User: The target is adenylate kinase: MRIILLGPPGAGKGTQAKLISEEFSIPHISTGDIFRANIKEKTPLGIEAKRYIDNGQLVPDEVTIGIVKDRLTKDDCDNGFLLDGFPRTVAQAEALDEFLKGINKELDVALLIKVPEEFILERMTGRRVCTSCGASYHIRFNPPKIEGKCDICDNELIQRKDDTEATVKERLEVYSKQTYPLINYYKDNGIISEVNGTESINEVFGNISNILGRDK

The starting minibinder is: EEYLTEEDKETAEDLFFMNDAHLREFILFRYRPSGDVEAARHRVTLFAKYLGDEDFARSIVRRAEPFLRELQ

Expert: All structures and binding effects here, however believable, are computed rather than measured.

User: True or false: changing binder phenylalanine 17 to isoleucine and aspartate 36 to glycine weakens predicted binding.

Expert: True, it is predicted to bind less well, so the start remains the current lead. Phe17, in helix 1, rests against target Thr31 and Arg88, while the binder's loop residue Asp36 has no stable contact. The variant cannot be placed reliably, and neither replacement can be blamed alone.

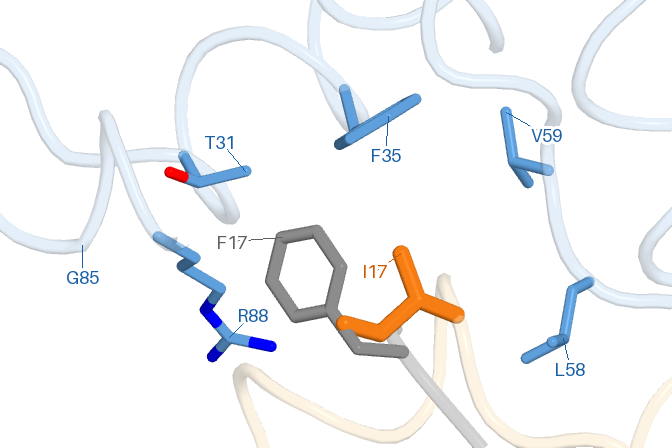
Phenylalanine 17 (gray) to isoleucine (orange), with target residues including Thr31, Phe35 and Arg88 (blue). Dashes in these pictures mark polar contacts in a single prediction; the description keeps to bonds found in a majority of the models.

User: Can I order aspartate 20 to glutamate without worrying about losing binding?

Expert: No, predicted binding drops, and Asp20 stays. In helix 2, its backbone hydrogen-bonds to that of target Gly56. The longer glutamate may fit this close approach poorly, but its contacts are uncertain.

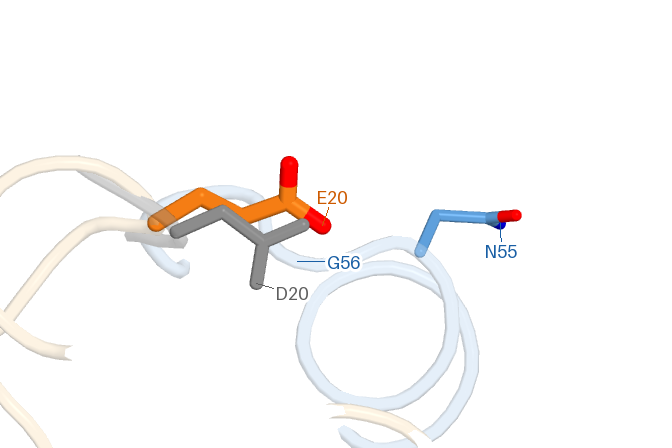
Aspartate 20 to glutamate, overlaid on the earlier pose beside target Asn55 and Gly56.

User: Does glutamate 7 to tyrosine make this binder stickier?

Expert: No, it is modelled as less sticky, so Glu7 stays. This helix 1 residue lies against target Gly10. A bulky, uncharged ring may not suit that spot, though the variant has no dependable pose to confirm it.

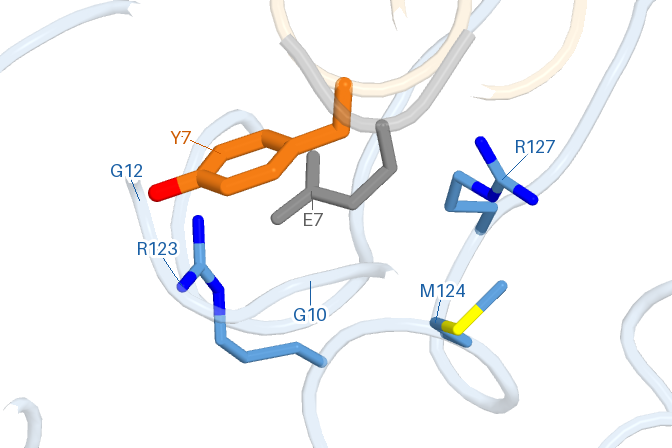
Glutamate 7 to tyrosine, overlaid on the earlier pose near target Gly10, Met124 and Arg127.

User: True or false: with serine 34 to valine, predicted binding falls below the current lead's.

Expert: False; it is predicted to bind far better and becomes the current lead. Ser34, in helix 2, has no lasting contact, whereas valine sits against target Lys161. Its nonpolar branches probably suit the hydrocarbon stretch of that lysine.

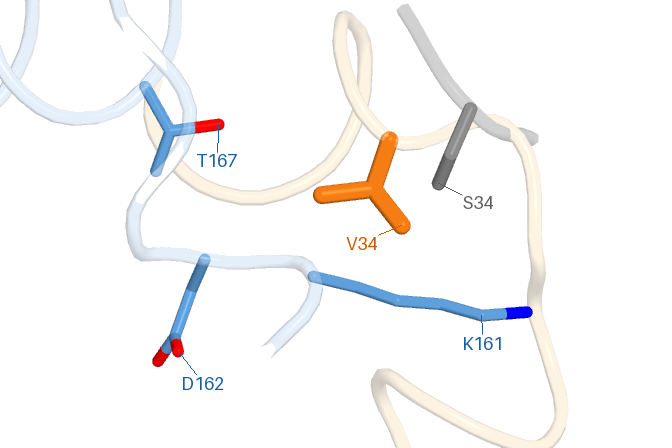
Serine 34 to valine near target Lys161, Asp162 and Thr167, with the old binder overlaid on the new pose.

User: Can I order phenylalanine 29 to methionine with arginine 63 to glutamine without losing binding?

Expert: No, predicted binding drops sharply, and both are set aside. Phe29 in helix 2 only grazes target Glu170. Arg63 in helix 4 hydrogen-bonds to the backbone of target Ile53 and touches Gly56. The variant's placement is uncertain, and this step cannot separate the two effects.

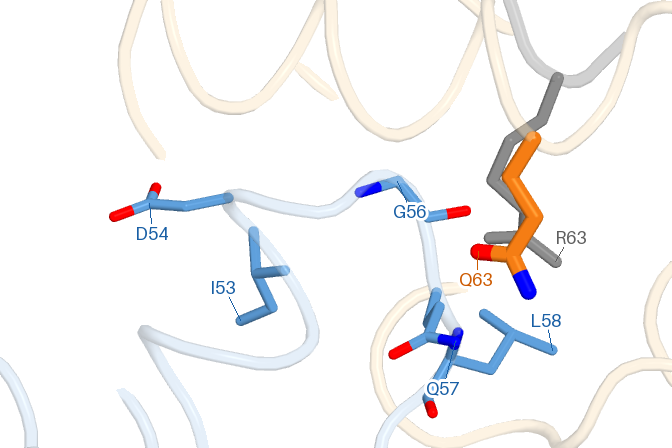
Arginine 63 to glutamine, near target Ile53 and Gly56.

User: Does arginine 43 to tyrosine make it stickier?

Expert: No, it is predicted to be less sticky, so Arg43 stays. This helix 3 arginine sits near the like charge of target Arg160 but forms a salt bridge with target Asp162. Tyrosine touches both without the bridge, a loss that may outweigh the contacts gained elsewhere.

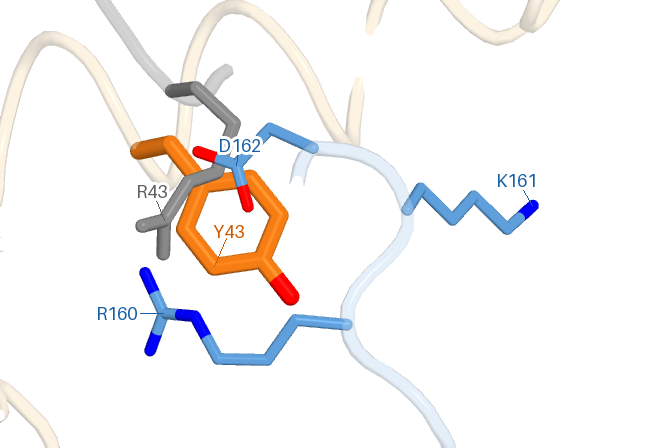
Arginine 43 to tyrosine, beside target Arg160, Lys161 and Asp162.

User: True or false: glutamate 13 to aspartate plus alanine 39 to tyrosine lowers predicted binding.

Expert: False; predicted binding improves, and both join the current lead. In helix 1, Glu13 hydrogen-bonds to target Ser30 but lies near the negative Asp33; aspartate trades these for a salt bridge with target Arg36. In helix 3, Ala39 just brushes target Lys161, while tyrosine lies against Lys161 and Asp162 and hydrogen-bonds to the latter. Either replacement, or both, could account for the gain.

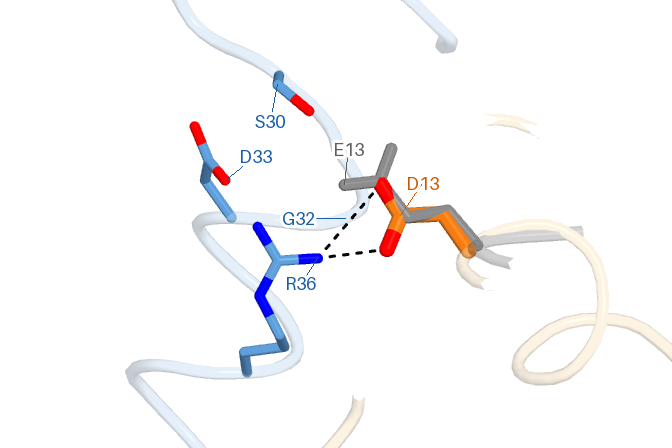
Glutamate 13 to aspartate, among target Ser30, Gly32, Asp33 and Arg36.

User: Can I order phenylalanine 56 to leucine without risking binding?

Expert: Yes, binding is expected to improve, and Leu56 joins the current lead. Both side chains reach from helix 4 to target Lys50 and Ile53. The smaller leucine may let the binder settle better, since new contacts appear elsewhere, including binder Asp53 against target Ile39.

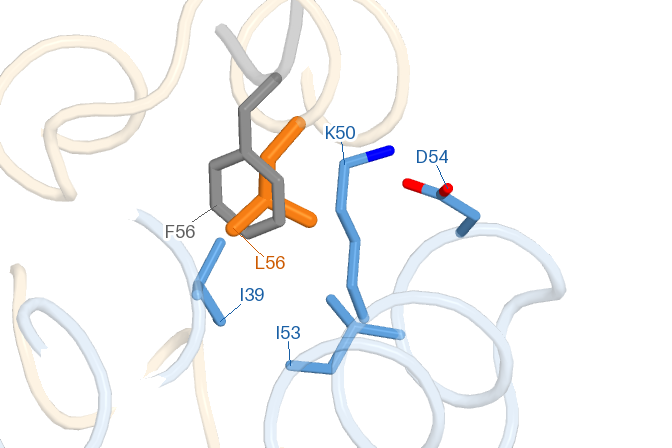
Phenylalanine 56 to leucine, near target Ile39, Lys50 and Ile53.

User: Does serine 59 to tyrosine make it stickier?

Expert: No, it is modelled as far less sticky, so Ser59 stays. This helix 4 serine hydrogen-bonds to target Asp54. Tyrosine gives that up and reaches the neighbouring target loop, bonding to the backbones of Gln57 and Val59. Meanwhile, binder Phe16 loses target Gly32, Arg36 and Ile39, suggesting that the large ring makes its own contacts at the expense of others.

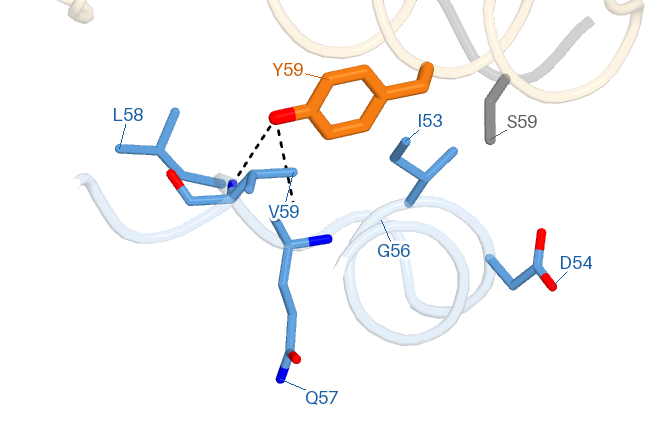
Serine 59 to tyrosine, near target Asp54, Gln57 and Val59.

User: True or false: with tyrosine 3 to proline, the modelled binder no longer matches the current lead.

Expert: False; it is predicted to bind about as well, and the current lead is unchanged. The binder's loop residue Tyr3 touches target Cys133 and Gly134. Proline keeps only Gly134, so the other contact seems dispensable.

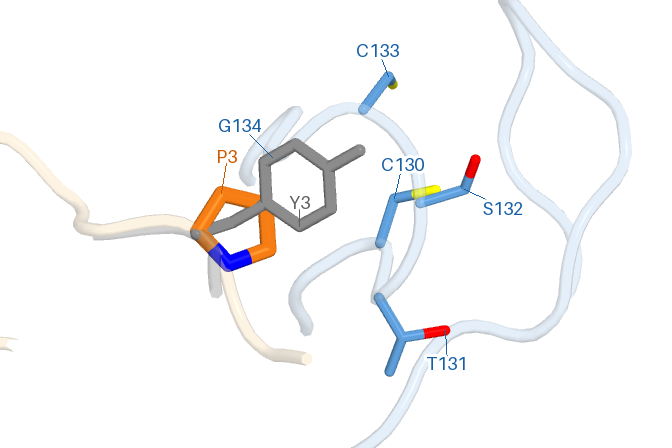
Tyrosine 3 to proline, beside target Cys133 and Gly134.

User: Can I order phenylalanine 16 to leucine without losing binding?

Expert: Yes, predicted binding holds steady, though the current lead keeps Phe16. From helix 1, the ring covers target Gly32, Phe35, Arg36 and Ile39, whereas leucine meets Phe35 and Ile53. Other residues may compensate: binder Tyr50 and Leu51 pick up target Arg36, and binder Leu56 reaches target Ile39.

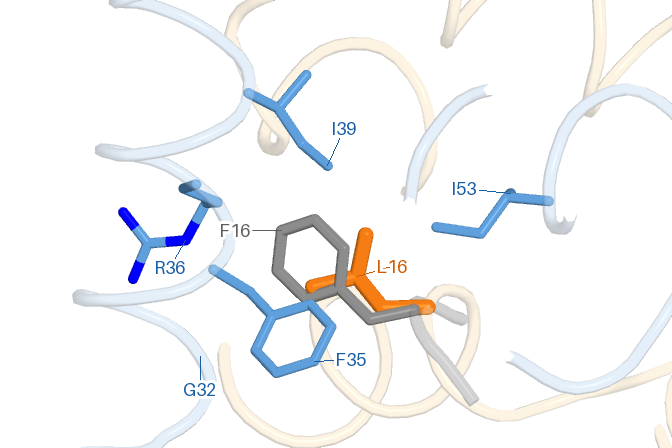
Phenylalanine 16 to leucine, near target Phe35, Arg36 and Ile53.

User: Does combining tyrosine 3 to proline with phenylalanine 16 to leucine make it stickier?

Expert: No, it is predicted to be about equally sticky, and the pair is not carried forward. Each replacement makes the same contacts as it does alone, with no sign that one helps the other.

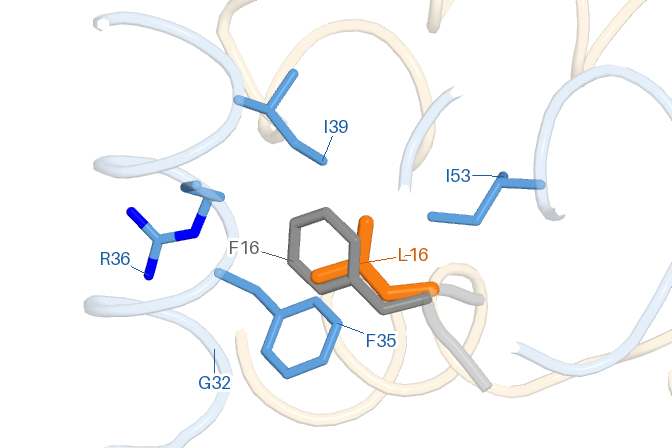
Phenylalanine 16 to leucine in the paired variant, near target Phe35, Arg36 and Ile53.

User: True or false: threonine 5 to tryptophan weakens predicted binding.

Expert: False; computed binding is about the same, and Thr5 stays. This loop residue hydrogen-bonds to target Arg127. Tryptophan instead lies against target Val129, Gly134 and Arg160 and bonds to the Gly134 backbone, apparently an even trade.

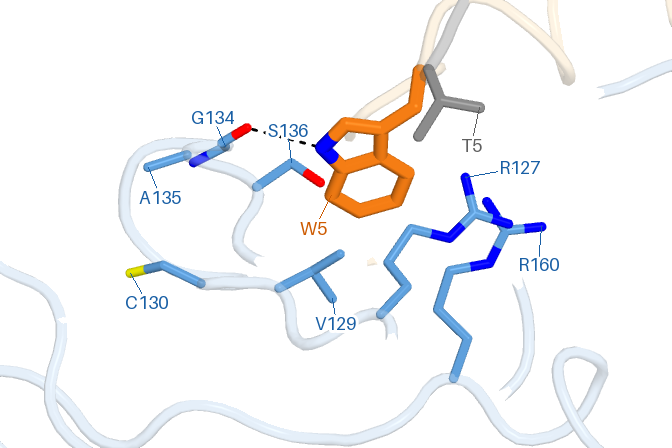
Threonine 5 to tryptophan, near target Arg127, Val129, Gly134 and Arg160.

User: Can I order threonine 5 to isoleucine without worrying about binding?

Expert: Yes, binding is expected to hold, leaving the current lead in place. Isoleucine still touches target Arg127 but lacks threonine's hydroxyl, so that hydrogen bond appears unnecessary.

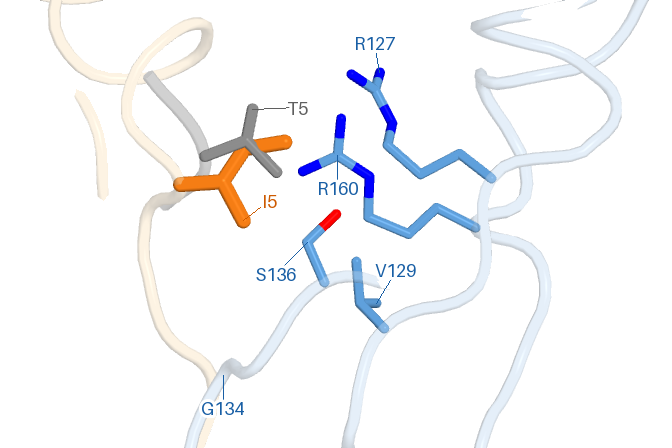
Threonine 5 to isoleucine, near target Arg127 and Val129.

User: Does leucine 56 to methionine make it stickier?

Expert: No, it is modelled as about equally sticky, so Leu56 stays. Methionine keeps target Lys50 and Ile53 and extends to Ile39. Either flexible, nonaromatic side chain seems to suit this patch.

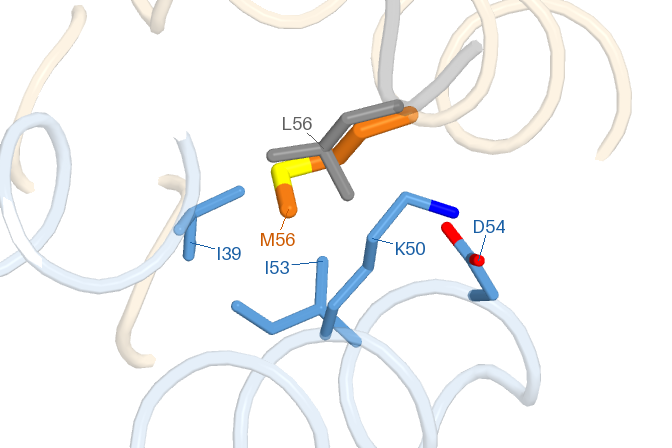
Leucine 56 to methionine, near target Ile39, Lys50 and Ile53.

User: True or false: aspartate 20 to threonine plus arginine 43 to glutamate lowers predicted binding.

Expert: True, it is predicted to bind far less well, and neither is kept. Binder position 20 leaves target Gly56 for a backbone hydrogen bond to Gln178. Binder Glu43 forms a salt bridge with target Arg160 but approaches the negative Asp162. The whole binder shifts, and its Tyr3 and Phe16 lose contacts. This step does not show which replacement costs more.

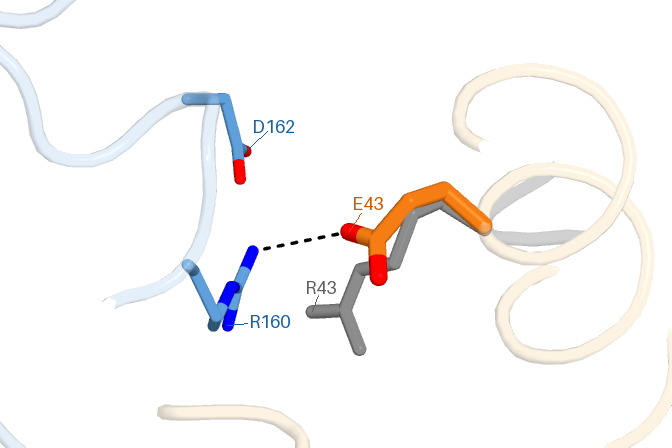
Arginine 43 to glutamate, beside target Arg160 and Asp162.

User: Does tyrosine 3 to glutamate make it stickier?

Expert: No, predicted stickiness is about equal, and Tyr3 stays. Glutamate lets go of target Cys133 and Gly134 and finds no consistent partner, again suggesting that this position contributes little.

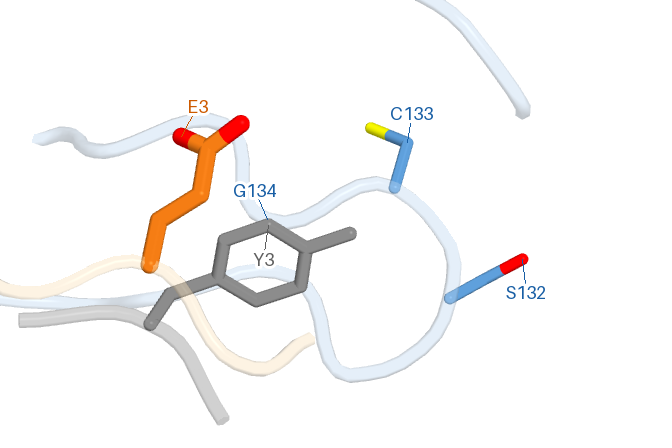
Tyrosine 3 to glutamate, near target Ser132, Cys133 and Gly134.

User: Which design ranks highest overall?

Expert: The one carrying serine 34 to valine, glutamate 13 to aspartate, alanine 39 to tyrosine and phenylalanine 56 to leucine. It is predicted to bind far better than the start, with a confidently modelled interface.

Its sequence is: EEYLTEEDKETADDLFFMNDAHLREFILFRYRPVGDVEYARHRVTLFAKYLGDEDLARSIVRRAEPFLRELQ

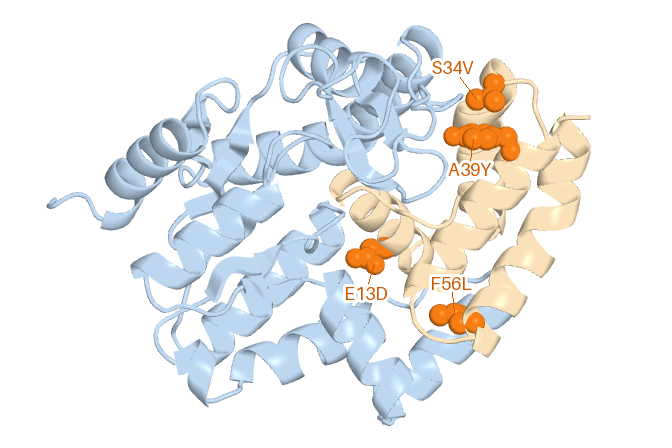
The final complex, with the target pale blue, the binder pale orange and side chains that differ from the start as orange spheres.

User: What does this target want from a binder?

Expert: The predictions favor covering target Lys161 and Asp162, with a small nonpolar valine at binder position 34. They also favor Tyr39 there together with Asp13 facing target Arg36, though only the pair is assessed. Against target Lys50 and Ile53, they prefer leucine or methionine to phenylalanine at position 56.

They favor keeping the binder's acidic Glu7, which in the final model pairs with target Arg127 and Arg171, along with its short Asp20, positive Arg43 and small, hydrogen-bonding Ser59. Binder Phe17 and Arg63 also look worth keeping, although that evidence comes from paired replacements. Position 16 accepts either phenylalanine or leucine, and loop positions 3 and 5 tolerate varied side chains.

The predictions argue against tyrosine at 7, 43 or 59, against a longer acid at 20, and against gaining local contacts at the cost of packing elsewhere.